# Side-chain requirements at the interface between a nanobody and a YCII-related domain

The target is a YCII-related domain-containing protein from Actinomycetes, possibly a single domain of it: MQDPLGDRRRRRGAPQDHRRGAADVTRFVVLIAYGSSEWDGASAETRDYYFRAHDAFSAYVAEHGTEHSSGALADPGAATTVRRAGRARDGDVVVTIGPFAETTEQVGGYYDVELPDLDHAITAASLLPAAYSVEIRPTITIT

The starting binder is a nanobody (VHH) of 112 residues: EVQLVESGGGLVQAGGSLRLSCVASGITVKFRWMAWYRQPPGNERDWVATIGALMTDYADSVKGRFTVSRDNAKNTLYLQMNSLEPEDTATYYCWDHRSDIWGQGTLVTVSS

Modelled complex:
Amino acid sequence: MQDPLGDRRRRRGAPQDHRRGAADVTRFVVLIAYGSSEWDGASAETRDYYFRAHDAFSAYVAEHGTEHSSGALADPGAATTVRRAGRARDGDVVVTIGPFAETTEQVGGYYDVELPDLDHAITAASLLPAAYSVEIRPTITIT
Amino acid sequence: EVQLVESGGGLVQAGGSLRLSCVASGITVKFRWMAWYRQPPGNERDWVATIGALMTDYADSVKGRFTVSRDNAKNTLYLQMNSLEPEDTATYYCWDHRSDIWGQGTLVTVSS
Repeated sequence: MQDPLGDRRRRRGAPQDHRRGAADVTRFVVLIAYGSSEWDGASAETRDYYFRAHDAFSAYVAEHGTEHSSGALADPGAATTVRRAGRARDGDVVVTIGPFAETTEQVGGYYDVELPDLDHAITAASLLPAAYSVEIRPTITIT
Repeated sequence: EVQLVESGGGLVQAGGSLRLSCVASGITVKFRWMAWYRQPPGNERDWVATIGALMTDYADSVKGRFTVSRDNAKNTLYLQMNSLEPEDTATYYCWDHRSDIWGQGTLVTVSS
């Protein structure tokens, strides 16, 4: 069980924007990673657990904020990595099959959500299947 | 009030295709755990396909032939059925997990 004691951040909207709710929200990208998928070849009970867990996540986000998008990613073998030789501005383009990082867990899905703070994001993430590593990353506004 | 209304059923020859629709009201289909079931004449209701936020799943008997999808702008769930077989003859129902609400069903008859 995760401890949700991480930093908390609040932002308040401008007074004239009456269509906003009573509380500020933060936008998070939630990245889902795992080493090997339980999904393929799983029993009906295991697949039901995954549907239930993801639906619980989405229900929590709908109750406390907004889910903007989500996506399942293809297997890491379907990834394409593009680099420049030597990381140089004038280096040749190098294209390789596979993800840019060789890790024991690879990103397999994402959610793009707004929630009041990190504690809400941690609570939502805790509803996802136990086999996942879930990374929560707030987005920033570029000015 | 949650309502699900299926349509698009009918008579089709074996090998043909048909697309079923399930129009939802009282809920938003986007990201939700929803499913298609079917009830062959004189038999129990069987699971066909499920759609969730990040995944879909299919009964072995329909894998590769049926595709579940949704159109969020129309608040509609679809079942695309290809390479239909007489054994696919059934009343098809859509279902919403959270509300536990079923549609009224739409009849599909596949003739040889």

The site has two parts. A target helix presents R47, D48, F51, R52, H54 and D55, with W39 in a nearby loop, while strands contribute E67, S70, G71, A72 and Y111. The binder's CDR1 and CDR2 reach both parts, and CDR3 meets the helix. Residues are numbered sequentially along each chain, without an antibody numbering scheme.

All structures, and all judgements of whether binding rises, falls or holds, are computed rather than measured. Each mutant is made from the best design so far, called the template, and compared with it.

## CDR2 and CDR3 along the helix

The first mutant combines T50L and A53S in CDR2, where binder T50 rests on target F51 and binder A53 on target Y111. Relative to the template, it is predicted to reduce binding greatly. No reliable placement of the binder emerges, so contacts cannot show which substitution is responsible.

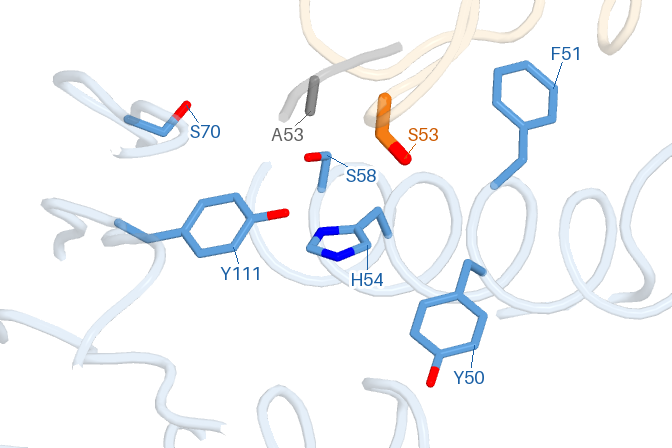
Binder A53S near target H54, S70 and Y111, with the old side chain gray, the new one orange and target residues blue. In every panel, a dashed line is a polar contact in that particular model; a bond that most other predictions lack is treated as absent in the text.

In CDR3, R98F replaces an arginine that forms a salt bridge with target D55 and lies against target A59. The computed outcome is a large loss of binding. The mutant has no dependable pose, but phenylalanine cannot pair with a carboxylate, and the missing salt bridge is the likely cause.

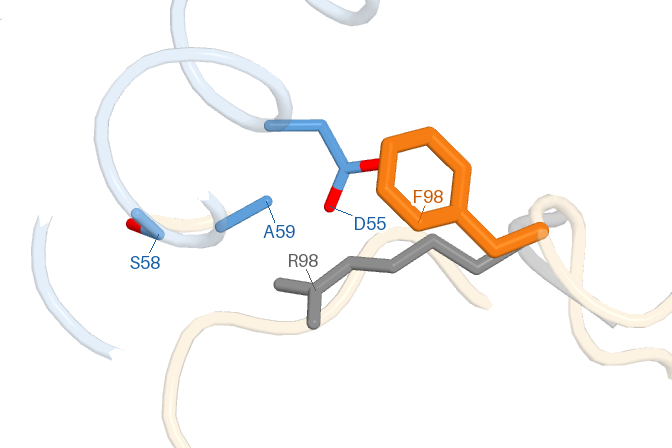
Binder R98F beside target D55, S58 and A59.

G52V adds a branched side chain to a CDR2 glycine that only grazes target F51. According to the calculation, it appears to compromise binding severely. The complex cannot be modelled with confidence; the position may lack room for valine, or the loop may need glycine's backbone freedom.

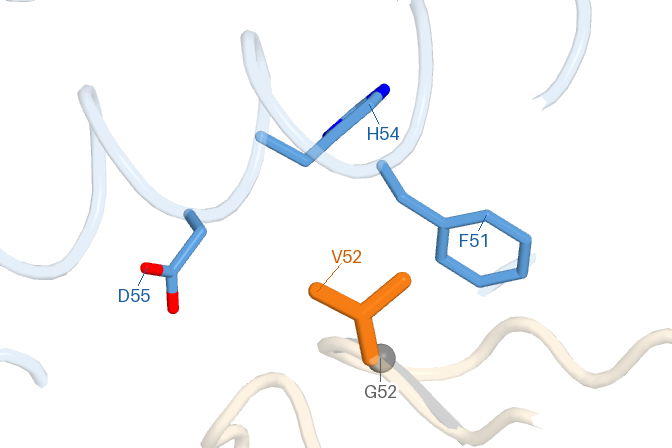
Binder G52V, laid onto the template's pose, with target F51, H54 and D55.

## CDR1 and CDR2 against the strands

F31W and L54Y enlarge two binder residues together. F31 lies against target E67 and S69, and L54 sits among target H54, S70, G71, A72 and Y111. As a result of the pair, predicted affinity decreases sharply. No trustworthy pose is found, and although crowding is plausible, it cannot be assigned to either ring.

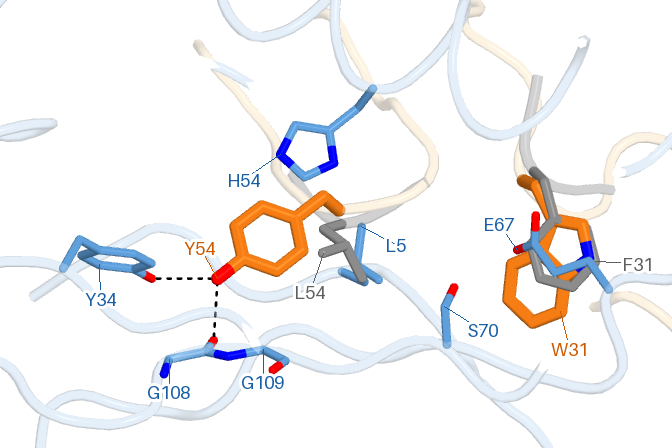
Binder F31W and L54Y, with target residues including Y34, H54, E67 and S70.

F31N exchanges the same phenylalanine, with its contacts to target E67 and S69, for a small amide. Its modelled effect is to improve binding, and this mutant becomes the template. Binder N31 makes a hydrogen bond to target E67, which suggests that this acidic, polar patch is better served by a hydrogen-bond donor than by a hydrophobic ring.

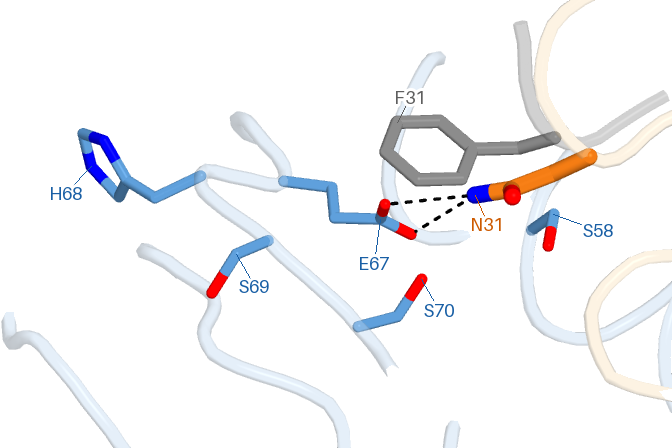
Binder F31N beside target E67, H68, S69 and S70.

G52Y and L54F place aromatic rings at the binder glycine that brushes target F51 and at the leucine lodged between target H54 and the strands. The predicted outcome is a large loss of binding. There is no reliable pose to inspect, but the earlier result for G52V casts suspicion on the tyrosine.

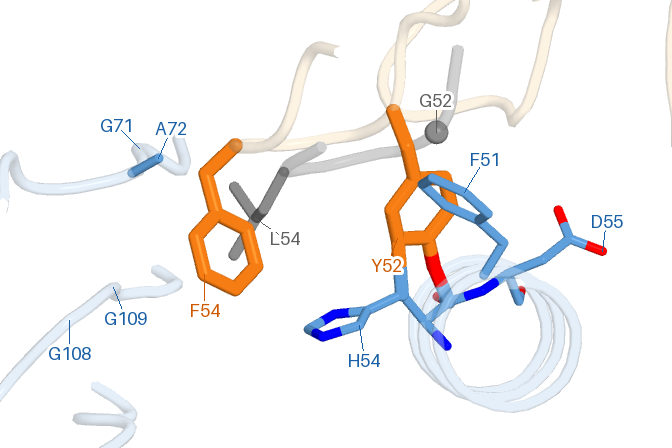
Binder G52Y and L54F, with target F51, H54, G71 and A72.

The next mutant pairs L54M, in that same pocket, with T56F, at a binder threonine only marginally in contact with target W39 and F51. In the prediction the pair appears neutral, and it is not retained. Binder M54 reaches target I32, G109 and Y110 while leaving S70, and binder F56 remains peripheral. Binder N31 adds a hydrogen bond to target S70, and binder A53 trades target Y111 for H54. The pocket seems to accept another hydrophobic residue, although the added contacts bring no evident benefit.

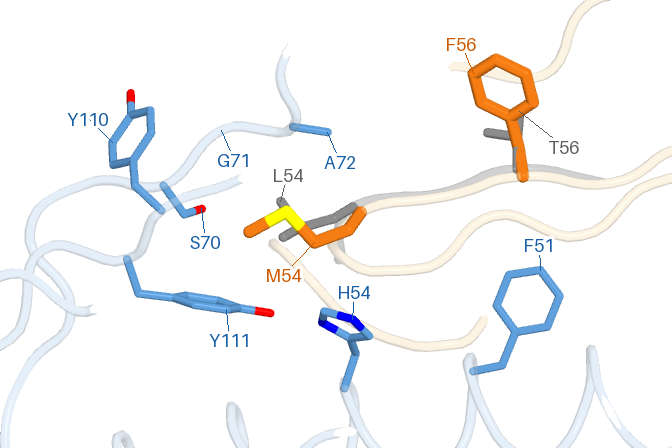
Binder L54M and T56F, with target F51, H54, Y110 and Y111.

N31F restores the original ring in place of the asparagine bonded to target E67, while H97F alters a CDR3 histidine with no steady target contact. With these substitutions, expected affinity falls steeply, and the binder's placement becomes uncertain. Losing the hydrogen bond probably contributes, but the share due to H97F is unknown.

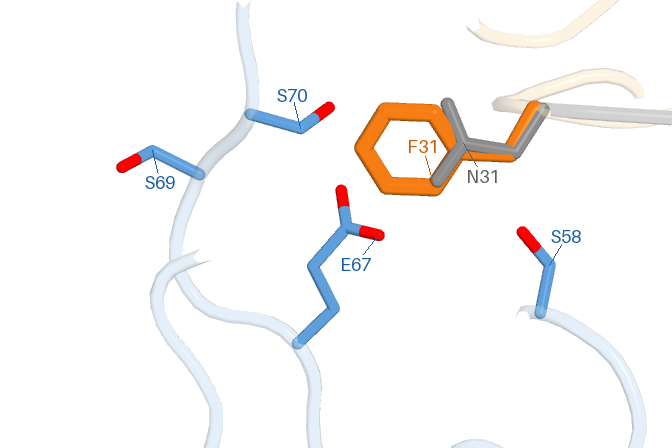
Binder N31F, laid onto the template's pose, with target E67, S69 and S70.

G52V is now made in the template carrying N31, again at the glycine that skims target F51. It is predicted to reduce binding greatly, and once more no credible pose results. The same response in two backgrounds supports the inference that valine does not fit this part of CDR2.

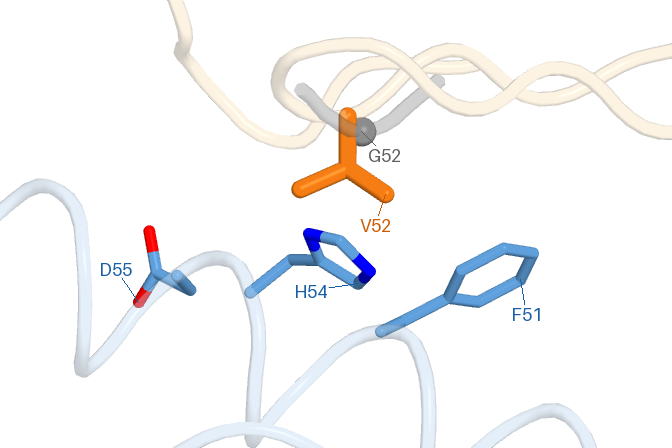
Binder G52V near target F51, H54 and D55.

## The helix face and the adjoining pocket

W33Y and L54F are made together. Binder W33 lies across target D48, F51, R52 and D55, with a backbone hydrogen bond to D55, and binder L54 occupies the pocket by target H54 and Y111. The computed outcome is a gain in binding, and both substitutions join N31 in the template.

Binder Y33 keeps the backbone bond and most of the packing, and now forms a hydrogen bond with target D48. Binder F54 leaves target S70 and extends to I32 and G109. Nearby, binder N31 bonds to target S70, binder A53 moves from target Y111 to H54, and binder H97 meets target R52. A well-placed hydroxyl and a better-filled pocket may both help, but neither substitution is tested alone.

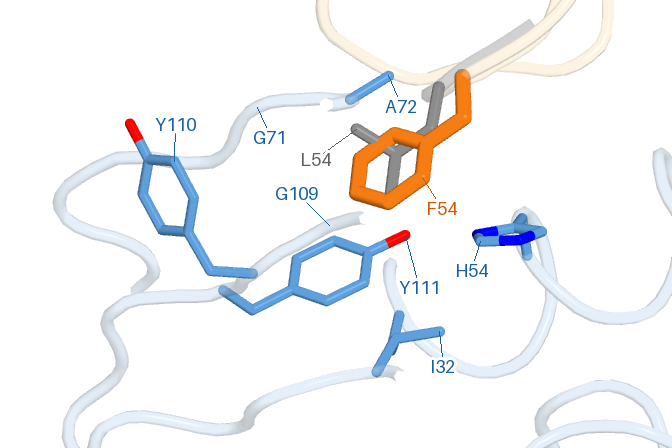
Binder L54F among target I32, H54, G71, A72, G109 and Y111.

D57G removes a CDR2 aspartate that forms a salt bridge with target R47 and also rests on target W39 and F51. By the calculation, it appears to compromise binding severely. Binder G57 retains only a glancing contact with target F51. The lost charge pair and packing are the likely reasons, perhaps compounded by a more flexible backbone.

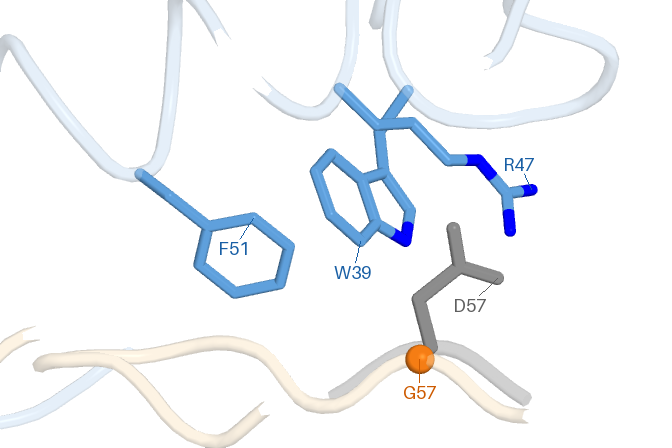
Binder D57G with target W39, R47 and F51.

Y33L replaces the binder tyrosine bonded to target D48, and A53Y enlarges the alanine touching target H54. As a result, predicted affinity decreases markedly. Binder L33 still lies on the helix but loses the bond to D48, while binder Y53 spreads over target H54, S58 and Y111 and hydrogen-bonds to E67 and S70. The pose shifts: binder R98 gains a bond to target S58, but binder N31 loses target S70, and binder F54 withdraws from target I32 and G109. The new ring may be making its contacts at the expense of more useful ones, though its effect cannot be separated from that of Y33L.

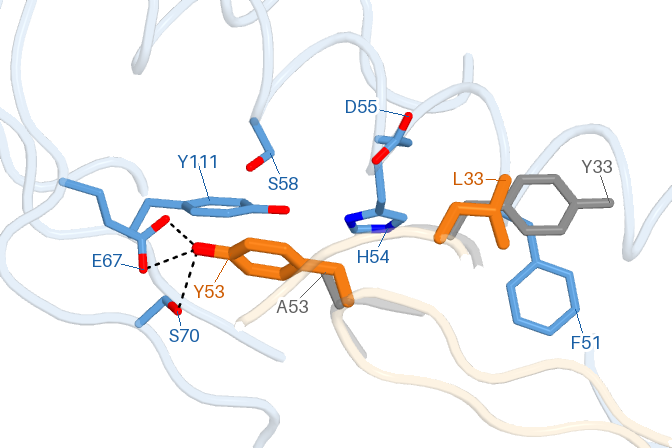
Binder Y33L and A53Y, with target F51, H54, D55, E67 and S70.

N31R and A53F change the binder asparagine bonded to target E67 and S70 and the alanine against target H54. Their modelled effect is to reduce binding greatly. Binder R31 forms a salt bridge with E67 and keeps a bond to S70, but binder K30 loses its own bridge to E67. Similarly, binder F53 reaches target G71 and Y111 as binder F54 loses them. Each new residue seems to compete with its neighbour for partners already engaged.

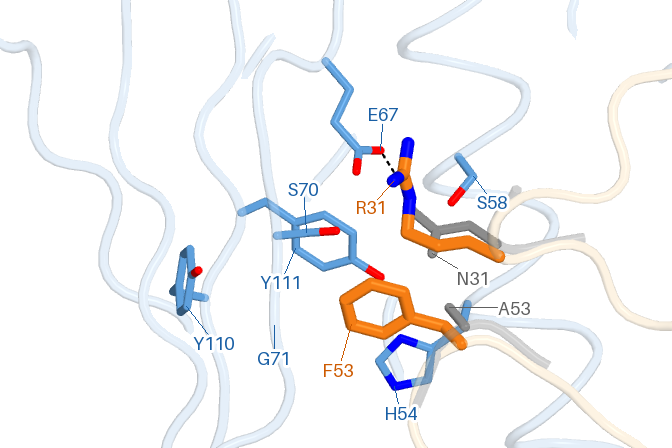
Binder N31R and A53F, with target H54, E67, S70, G71 and Y111.

## Charged partners and the surroundings of target F51

D57Y and R98Q alter two charged binder residues: D57 pairs with target R47, and R98 pairs with target D55 and hydrogen-bonds to its backbone. The predicted outcome is a large loss of binding. No dependable pose is obtained, but removal of both salt bridges is a reasonable explanation, consistent with D57G and R98F individually.

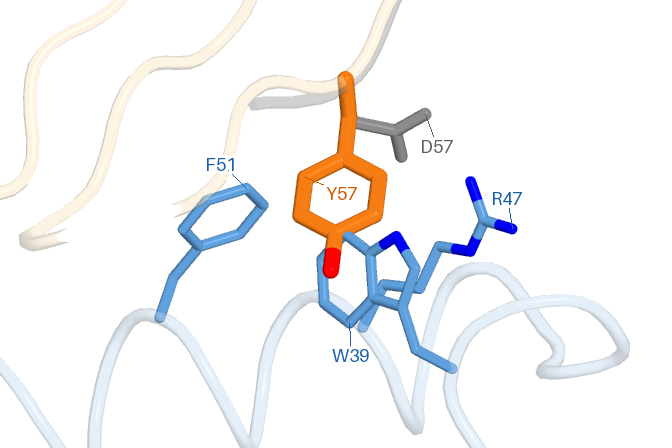
Binder D57Y, laid onto the template's pose, with target W39, R47 and F51.

T50I and I51L modify adjacent binder residues, of which the first rests on target F51 and the second scarcely reaches it. In the model, the pair appears to compromise binding, though less drastically than the earlier losses. Both positions keep their relation to F51. Binder F54, however, exchanges target I32 and G109 for S70, and binder D57 parts from target W39, suggesting that CDR2 is seated less well.

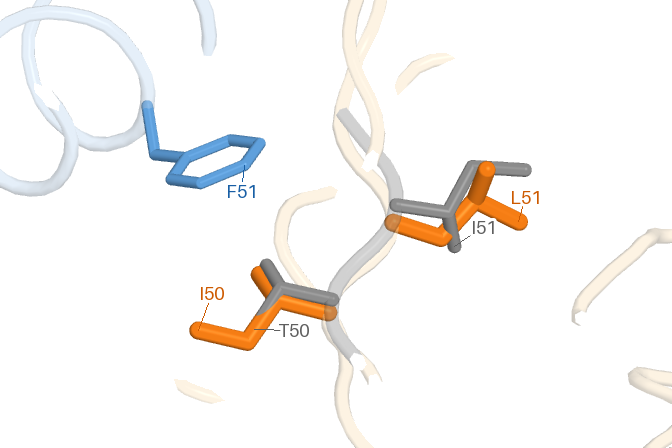
Binder T50I and I51L beside target F51.

T56D introduces a negative charge at the binder threonine on the fringe of target W39 and F51. With this substitution, predicted affinity holds, and the template is kept. The aspartate is just as peripheral, which fits the neutral mutant containing T56F and implies that this side chain contributes little.

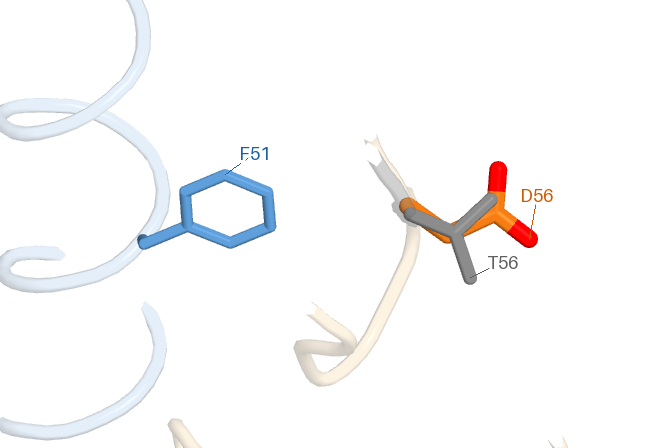
Binder T56D beside target F51.

## The interface as a whole

The best design carries F31N, W33Y and L54F, and is predicted to bind far better than the starting nanobody, with a confidently modelled interface.

Its sequence is: EVQLVESGGGLVQAGGSLRLSCVASGITVKNRYMAWYRQPPGNERDWVATIGAFMTDYADSVKGRFTVSRDNAKNTLYLQMNSLEPEDTATYYCWDHRSDIWGQGTLVTVSS

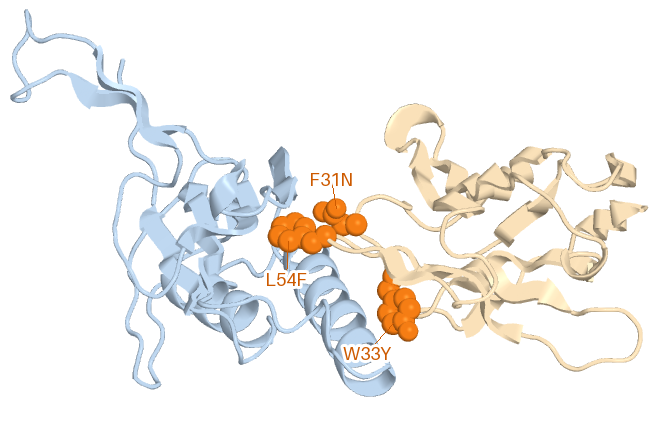
The whole final complex, with the target pale blue, the binder pale orange and the side chains that differ from the start as orange spheres.

The predictions favour a binder that combines hydrophobic packing with well-matched polar partners. Along the helix, they favour an acidic residue at binder position 57 opposite target R47, and arginine at 98 opposite target D55. Between these, tyrosine at binder position 33 covers target F51 and R52 and bonds to D48. Binder M55, which is never varied, lies against target W39, Y50, F51 and H54.

Towards the strands, binder position 54 suits a hydrophobic side chain in the pocket lined by target I32, H54, G71, A72, G109 and Y111. Phenylalanine is preferred there, although its advantage is seen only together with Y33. Binder position 31 favours a small, neutral hydrogen-bonding residue that engages target E67 and S70 while leaving binder K30 its salt bridge.

The predictions argue against removing the charge at binder position 57 or 98, and against adding bulk at G52. They also favour keeping binder T50 and A53, on evidence from double mutants alone, whereas position 56 appears permissive. Larger side chains that take over a neighbour's partners are best avoided, since new contacts on this target do not by themselves bring stronger predicted binding.